Client: What is the target, and where does the antibody sit on it?

Consultant: It is TsaE from Bacillota, a tRNA threonylcarbamoyladenosine biosynthesis protein. The site spans arginine-rich strands, helical glutamates and loops bearing aromatic residues. All structures and binding outcomes here are computed predictions, not measurements.

Client: The target sequence is: MTERITNSPEETQELGASFAPLVASGGVIALFGGMGMGKTAFVRGLAAGLGLDAEVASPTFALVNDYGGRPPLVHFDMYRVTGWEDLYSTGFFDYLDAGAILAIEWSENIEAALPADAIRVYFSRLGESQRRIRWQAPARSV

The starting antibody Fv is: VH: QVQLQESGPGLVKPSETLSLTCTVSGFDITRFELHWVRQAPGKGLEWLGVIDEFEDPYYNTPFTSRLTISVDTSKNQFSLKLSSVTAADTAVYYCAREVGGSFDHWGQGTLVTVSS VL: EIVLTQSPDFQSVTPKEKVTITCRASQSIDKNLHWYQQKPDQSPKLLIKHADILMSGIPSRFSGSGSGTDFTLTINSLEAEDAATYYCQQDYDKPLTFGQGTKLEIK

Here is the predicted structure of the unmutated complex.
């Protein structure tokens, strides 16, 4: 188990950037946790760590933001997903099959569809500005 | 298909420990937060506590000294122990799976009566 | 602790009528509010998550609305099978809490 306590959105962004090497060649970062927990700040940091100059904002209504890159960083918000038809309509499976870097907010809603090797990152509130962010260390690292 | 089922004794004597087990199937128990909720006869729902994906429990305030929630991943089970019970602990006990803050699947519930 | 207060506690209703149940939170909880239906001797059933998202398999006559402190569950044309007790639940902060329940009966 690996953990970071962050005290600001900027610290959460720094943590997100540190995940870039883990998925630089493609992969899934699945984000779990409620509204306002810093998931979008994490994705903003991830984009910066991948060298992308993109305006990261949370997608709405299960929309997808493609921020480019090779492989591309694709940002999902699964907040409104309630079943397989909703998930399919997002293009999730097409991007997964293409080997994109997927950053997925509200991954709780699609846990059954996540690959076994997805990096699962769990956000919880400890205080007004303080977040506890936990993840399992990768089985293998470079 | 996701399923949860409570099991344990239906009758417990006052001052003893109420012990229940929830057996799950259809999902990986280590990937979800798992909750216990109870309902006294004719009353509303009362949240007891949770055990998270990292086996860290959190208990509702009135129960912090009496309640233990634990998980056995090898058996696909999580458990509730409530010590020093009284008649006020008579209730239907539910286990439930949380997804994104809501409880999308519940066990059928098991009635536990605390009586001499 | 976040208190959820439902209104009304009880309502006797005629089939085909519109029913509105409210849930008021003691503080802002954004959209961290969920609705359940419980029929006698059954487990609760999730109807609506995050204030306004209808769960798969729930009839479209059910809808939810609200944000912050004031939330509403609406049944647009009541069916006899909708006689049940309805609960709201918040997950904004631990401990998680439920409203006291609203019992609907058929006239």
């Amino acid at each position: 188990m690996t953990e970071r306590i962050t005290n600001s959105p900027e610290e959460t962004q720094e943590l997100g950037a540190s995940f870039a090497p883990l998925v630089a060649s493609g992969g899934v970062i699945a984000l779990f946790g409620g509204m306002g927990m810093g998931k979008t700040a994490f994705v903003r940091g991830l984009a910066a760590g991948l060298g992308l100059d993109a305006e990261v904002a949370s997608p709405t209504f299960a929309l997808v933001n493609d921020y480019g890159g090779r492989p591309p960083l694709v940002h999902f918000d699964m907040y409104r997903v309630t079943g397989w038809e909703d998930l399919y309509s997002t293009g999730f499976f097409d991007y997964l099959d293409a080997g994109a870097i997927l950053a997925i907010e509200w991954s709780e809603n699609i846990e059954a569809a996540l690959p076994a090797d997805a990096i699962r990152v769990y956000f919880s509130r400890l205080g007004e500005s303080q977040r506890r962010i936990r993840w399992q260390a990768p089985a293998r690292s470079v | 298909q996701v399923q949860l089922q409570e099991s344990g004794p239906g009758l417990v004597k006052p001052s003893e420990t109420l012990s229940l087990t929830c057996t799950v199937s259809g999902f990986d128990i280590t990937r979800f937060e798992l909750h216990w909720v109870r309902q006294a006869p004719g009353k509303g729902l009362e949240w007891l506590g949770v055990i998270d994906e990292f086996e860290d429990p959190y208990y509702n305030t009135p129960f912090t000294s009496r309640l233990t929630i634990s998980v056995d991943t090898s058996k696909n089970q999580f458990s509730l122990k409530l010590s020093s019970v009284t008649a006020a602990d008579t209730a239907v006990y539910y286990c439930a799976r949380e997804v994104g803050g809501s409880f999308d699947h519940w066990g059928q519930g098991t009635l536990v009566t605390v009586s001499s | 602790e976040i208190v959820l207060t439902q209104s009304p506690d009880f309502q006797s209703v005629t089939p085909k009528e519109k029913v509105t149940i409210t849930c008021r939170a003691s503080q802002s909880i954004d959209k961290n509010l969920h609705w359940y239906q419980q029929k006698p001797d059954q487990s609760p059933k999730l109807l609506i998550k995050h204030a306004d998202i209808l769960m798969s398999g729930i009839p479209s006559r059910f809808s939810g609305s609200g944000s912050g402190t004031d939330f509403t569950l609406t049944i647009n044309s009541l069916e006899a099978e909708d006689a049940a007790t309805y609960y709201c639940q918040q997950d904004y902060d631990k401990p998680l809490t439920f409203g006291q329940g609203t019992k609907l009966e058929i006239k």

Numbering runs sequentially along each chain, and each step builds on the best design so far. Give me a call on heavy-chain p.Asp56Glu with light-chain p.Tyr92Asp: keep, cut, or indifferent?

Consultant: Keep; predicted binding improves. Heavy-chain Asp56, in CDR-H2, forms a salt bridge with target Arg134, while glutamate, one carbon longer, reaches Arg132 too. Light-chain Tyr92 lies against target Arg125 and makes a backbone hydrogen bond to it; aspartate has no lasting contact. The extra bridge may outweigh that loss, though neither mutation is tested alone. Both carry forward.

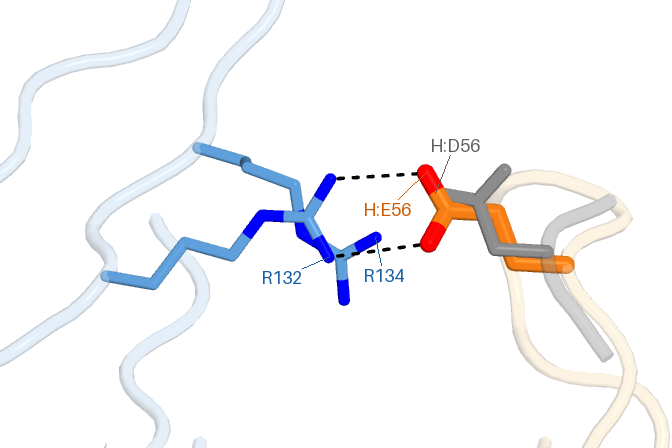
Heavy-chain p.Asp56Glu beside target Arg132 and Arg134, with the old side chain gray, the new one orange and target residues blue. In every panel, a dashed line is a polar contact in that particular model; only those that persist from model to model count as bonds in the text.

Client: Is binding gained or reduced with heavy-chain p.Phe54Thr and p.Glu56Tyr?

Consultant: Greatly reduced, in the prediction. Heavy-chain Phe54 nestles against target Met1, Tyr122 and Arg134, while Glu56 pairs with both arginines. The variant has no reliable placement on the target. Losing a broad ring and a complementary charge together is a plausible cause.

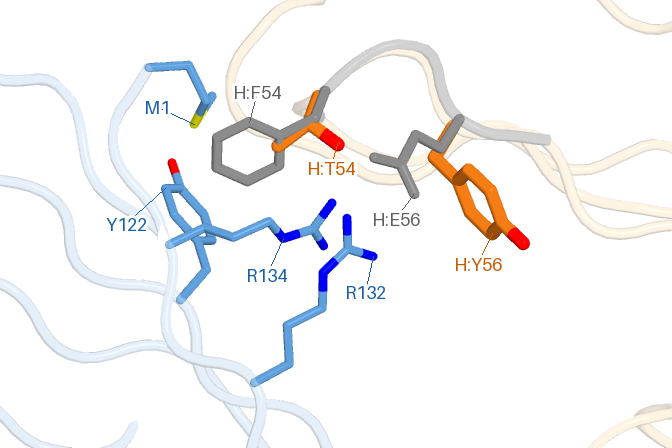
Heavy-chain p.Phe54Thr and p.Glu56Tyr, overlaid on the earlier pose, with target Met1, Tyr122, Arg132 and Arg134.

Client: What is the net effect of heavy-chain p.Glu53Gln and light-chain p.Asp93Glu?

Consultant: A net gain in predicted binding, so both stay. Heavy-chain residue 53 rests on target Tyr122 as either glutamate or glutamine. Light-chain residue 93, in CDR-L3, has no persistent contact before or after. The contacts don't explain this gain.

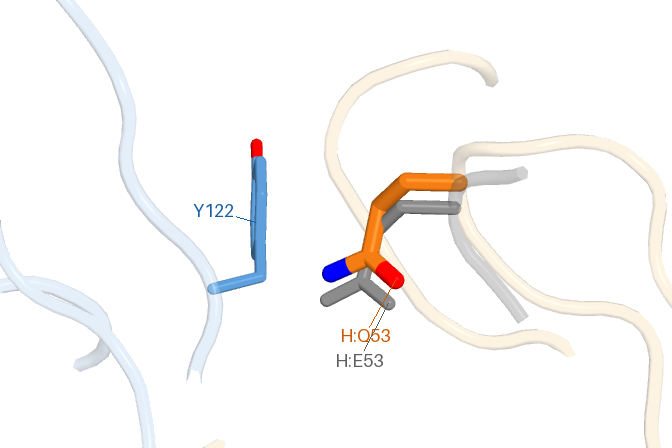
Heavy-chain p.Glu53Gln beside target Tyr122.

Client: How does heavy-chain p.Phe54Leu with light-chain p.Lys31Glu compare with the best design so far?

Consultant: It falls far short in predicted affinity. Heavy-chain Phe54 touches target Met1, Tyr122, Arg134 and Trp135, and leucine may not replace its flat face. Light-chain Lys31, in CDR-L1, sits near the similarly charged target Arg80, so glutamate looks attractive. Yet the pair yields no dependable binding position, and either mutation could be responsible.

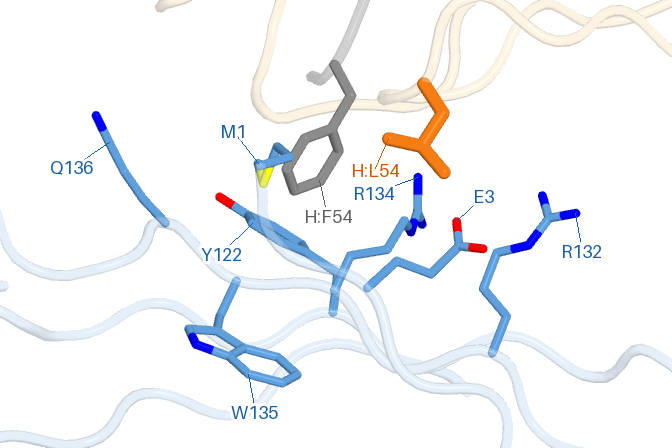
Heavy-chain p.Phe54Leu among target Met1, Tyr122, Arg134 and Trp135.

Client: Does heavy-chain p.Gly100Lys with light-chain p.Leu54Asn improve binding, or is it a liability?

Consultant: It's a large predicted liability. Heavy-chain Gly100, in CDR-H3, only grazes target Trp106 and Glu108, and light-chain Leu54 just brushes target Thr82. The new contacts are uncertain. Lysine could in principle pair with that glutamate, but there may be no room for a long side chain.

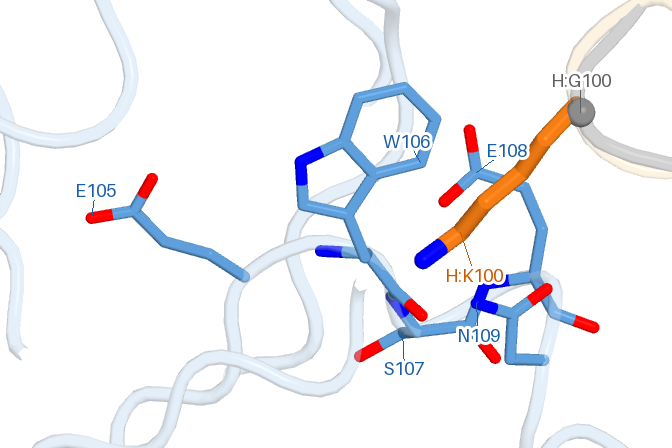
Heavy-chain p.Gly100Lys, overlaid on the earlier pose, near target Trp106, Glu108 and Asn109.

Client: Describe the change in predicted affinity from heavy-chain p.Gln53Leu and light-chain p.His50Ile.

Consultant: Predicted affinity falls sharply. Heavy-chain Gln53 leans on target Tyr122, and light-chain His50, in CDR-L2, fits against target Tyr79 and Trp106. With both replaced, no convincing complex emerges. Histidine's flat, polar ring may suit those aromatics better than branched isoleucine does.

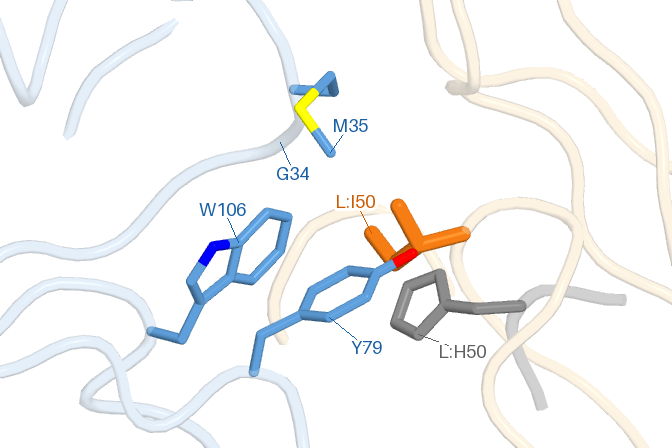
Light-chain p.His50Ile near target Met35, Tyr79 and Trp106.

Client: Keep, cut, or indifferent on heavy-chain p.Asp52Trp with light-chain p.Ile53Asp?

Consultant: Cut; modelled binding is much worse. Heavy-chain Asp52 forms a salt bridge with target Arg134, and light-chain Ile53 lies against target Tyr79 and Arg80. The variant cannot be placed confidently. Tryptophan removes a charge partner and aspartate removes nonpolar surface, so both could contribute.

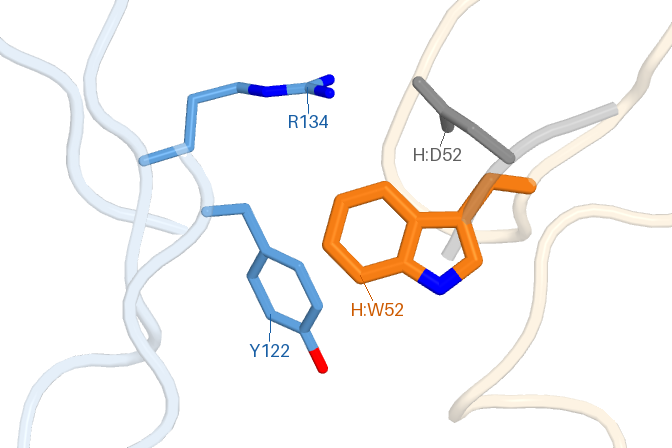
Heavy-chain p.Asp52Trp, overlaid on the earlier pose, with target Tyr122 and Arg134.

Client: Is binding gained or reduced with heavy-chain p.Glu33Lys and p.Gln53Glu?

Consultant: Gained, by prediction, and both carry forward. Heavy-chain residue 33, in CDR-H1, has no stable target contact with either charge. Residue 53 returns to glutamate, still against target Tyr122. These contacts leave the gain unexplained. Elsewhere in this design, heavy-chain Arg31 forms a salt bridge with target Glu111, and heavy-chain Glu56 bridges only to target Arg132.

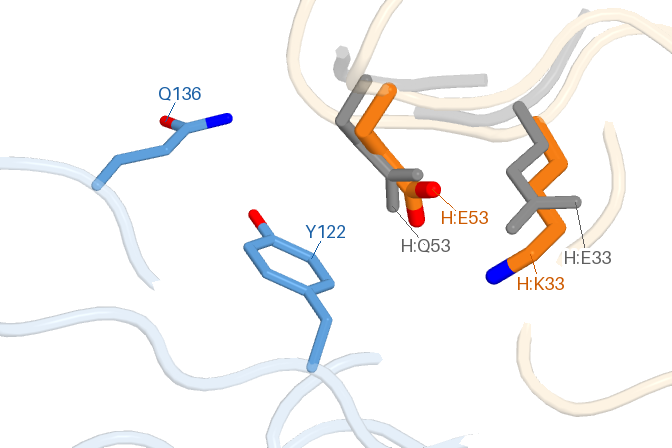
Heavy-chain p.Gln53Glu and p.Glu33Lys with target Tyr122 and Gln136.

Client: What is the net effect when the best design so far takes heavy-chain p.Glu56Trp and light-chain p.Lys31Tyr?

Consultant: A large net loss in computed binding. Heavy-chain Glu56 pairs with target Arg132, while light-chain Lys31 touches target Met35 and remains near Arg80. The two aromatic replacements leave the docking uncertain. Any relief from charge repulsion may be outweighed by the lost salt bridge or the added bulk.

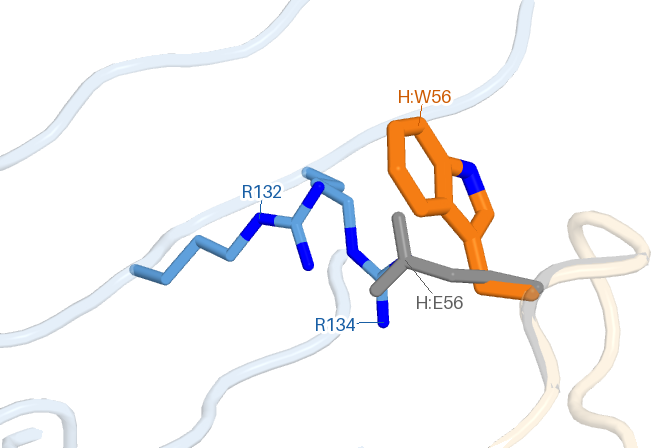
Heavy-chain p.Glu56Trp, overlaid on the earlier pose, beside target Arg132 and Arg134.

Client: How does the variant with heavy-chain p.Glu53His and p.Glu56Trp compare in affinity?

Consultant: It is predicted to fall far short of the best design so far. The two glutamates contact target Tyr122 and Arg132 respectively, and their replacements give no trustworthy arrangement. This step strips two negative charges from a loop facing arginines, which probably weakens their attraction.

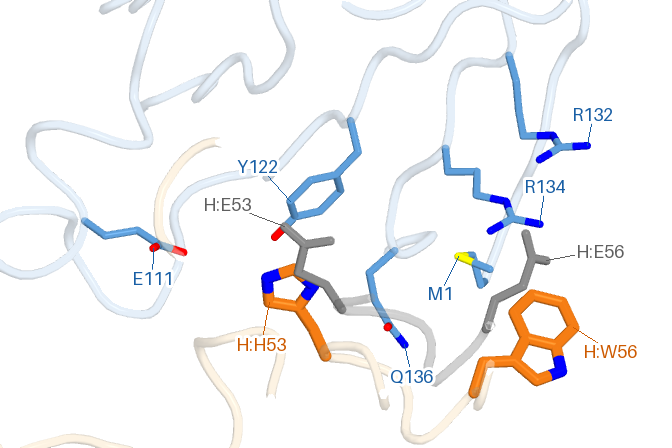
Heavy-chain p.Glu53His and p.Glu56Trp near target Tyr122, Arg132 and Arg134.

Client: Does heavy-chain p.Arg31Glu with light-chain p.His50Ile help, or is it a liability?

Consultant: It's predicted to be a severe liability. Heavy-chain Arg31 bridges to target Glu111, hydrogen-bonds to Gln136 and lies against Arg120 despite their shared charge. Glutamate might suit target Arg120 but repel Glu111. The light-chain ring against target Tyr79 and Trp106 also goes. With no reliable structure for the variant, the effects can't be separated.

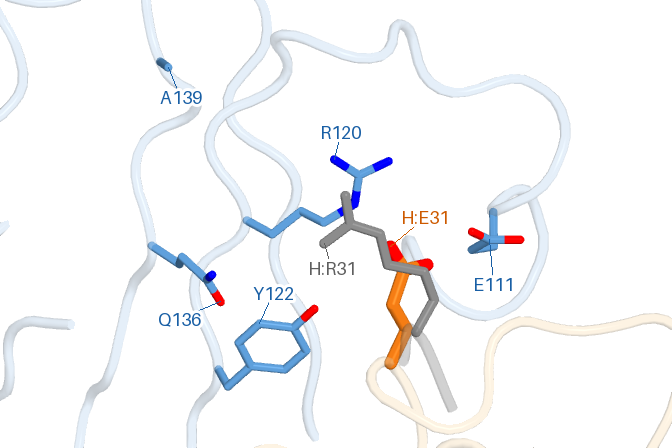
Heavy-chain p.Arg31Glu among target Glu111, Arg120 and Gln136.

Client: Describe the change in predicted affinity from heavy-chain p.Arg31Val and light-chain p.Ile53Leu.

Consultant: Predicted affinity drops steeply. Heavy-chain Val31 still touches target Glu111 and Arg120 but lacks arginine's salt bridge and hydrogen bond. Light-chain Leu53 keeps isoleucine's contacts with target Tyr79 and Arg80. However, that arginine loses its salt bridge to light-chain Asp52, along with its proximity to light-chain Lys31. Packing alone seems insufficient when the polar links go.

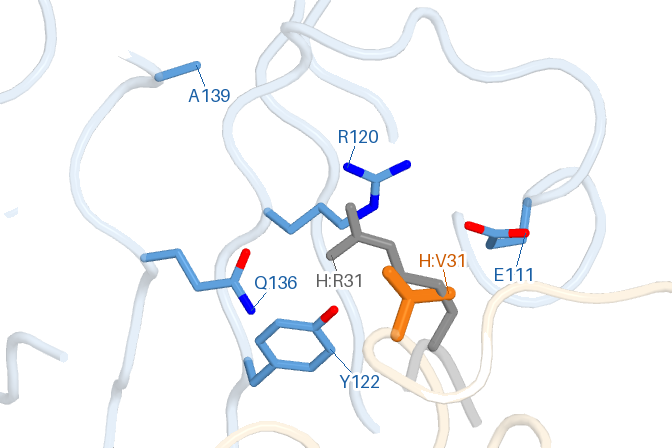
Heavy-chain p.Arg31Val among target Glu111, Arg120 and Gln136.

Client: Give me a call on heavy-chain p.Phe54Ile and p.Gly100Arg.

Consultant: Cut; expected binding worsens greatly. Heavy-chain Phe54 here meets target Met1, Tyr122, Arg134 and Gln136, while heavy-chain Gly100 skims target Trp106 and Glu108. Where the variant sits is unclear. As in earlier steps, losing the ring or crowding the glycine position could explain it.

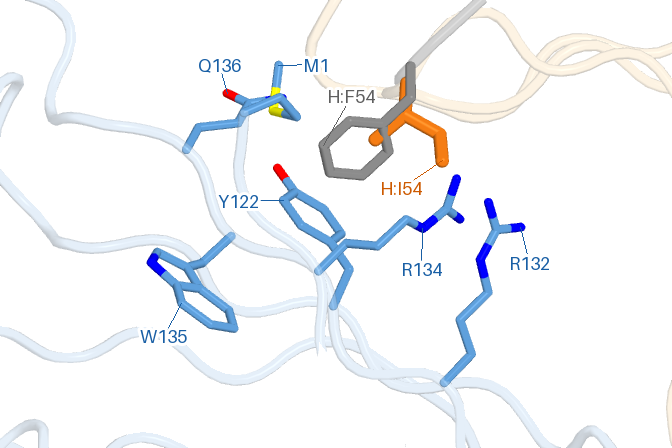
Heavy-chain p.Phe54Ile, overlaid on the earlier pose, with target Met1, Tyr122, Arg134 and Gln136.

Client: Is binding gained or reduced with heavy-chain p.Glu53Phe and light-chain p.Ile53Trp?

Consultant: Predicted binding is much reduced. Heavy-chain Glu53 rests on target Tyr122, and light-chain Ile53 on target Tyr79 and Arg80. Aromatic rings can stack with tyrosines, but these produce no credible complex, perhaps because they are too large for the space.

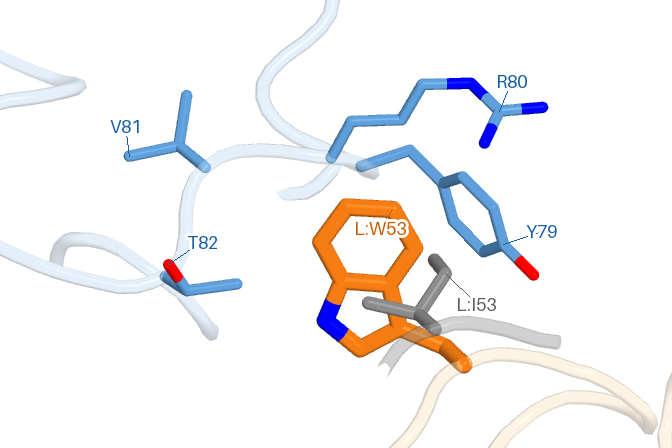
Light-chain p.Ile53Trp beside target Tyr79, Arg80, Val81 and Thr82.

Client: What is the net effect of heavy-chain p.Val99Tyr with light-chain p.Ile53Asp?

Consultant: A large net loss in modelled binding. Heavy-chain Val99, in CDR-H3, sits against target Glu108, and light-chain Ile53 against target Tyr79 and Arg80. The new contacts can't be assigned with confidence. Tyrosine may crowd the first spot, and aspartate may offer too little nonpolar surface at the second.

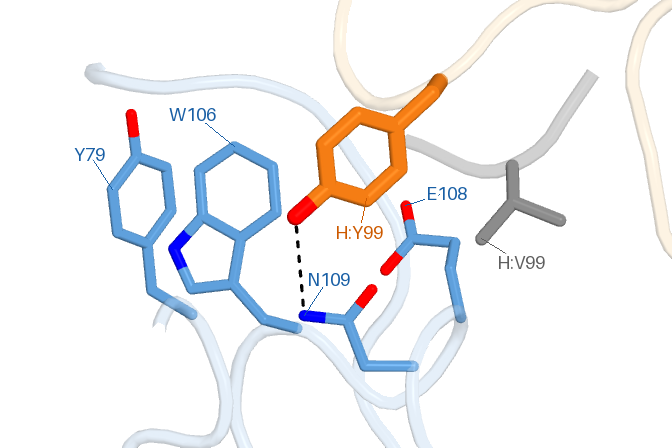
Heavy-chain p.Val99Tyr near target Tyr79, Trp106, Glu108 and Asn109.

Client: Which design ranks best overall?

Consultant: The one carrying heavy-chain p.Glu33Lys and p.Asp56Glu with light-chain p.Tyr92Asp and p.Asp93Glu. Its predicted binding is far better than the starting design's, and its interface is modelled confidently. Its sequence is: VH: QVQLQESGPGLVKPSETLSLTCTVSGFDITRFKLHWVRQAPGKGLEWLGVIDEFEEPYYNTPFTSRLTISVDTSKNQFSLKLSSVTAADTAVYYCAREVGGSFDHWGQGTLVTVSS VL: EIVLTQSPDFQSVTPKEKVTITCRASQSIDKNLHWYQQKPDQSPKLLIKHADILMSGIPSRFSGSGSGTDFTLTINSLEAEDAATYYCQQDDEKPLTFGQGTKLEIK

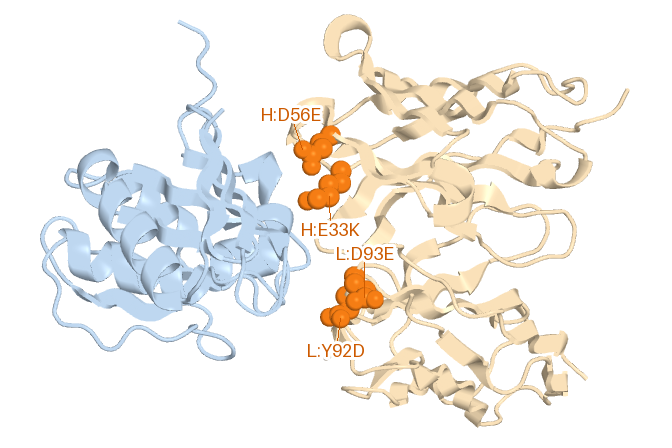
The whole final complex, with the target pale blue, the binder pale orange and side chains that differ from the start as orange spheres.

Client: What does this target want from a binder?

Consultant: The predictions favor an acidic CDR-H2 around an aromatic ring: heavy-chain Asp52 and Glu56 facing target Arg134 and Arg132, with heavy-chain Phe54 and either Glu53 or Gln53 against target Tyr122. They also favor heavy-chain Arg31 for its polar links to target Glu111 and Gln136, and compact heavy-chain Val99 and Gly100 near target Glu108.

On the light chain, they favor His50, Asp52 and Ile53, which supply a ring, a negative charge and nonpolar surface to the target patch of Tyr79, Arg80 and Trp106. Heavy-chain Phe32 touches target Glu111 and light-chain Lys49 hydrogen-bonds to target Asn109, though neither is varied.

Because mutations come in pairs, each preference is an inference. With that caution, avoid removing the salt bridges, replacing the interface rings with nonaromatic side chains, or adding bulk where compact residues already fit.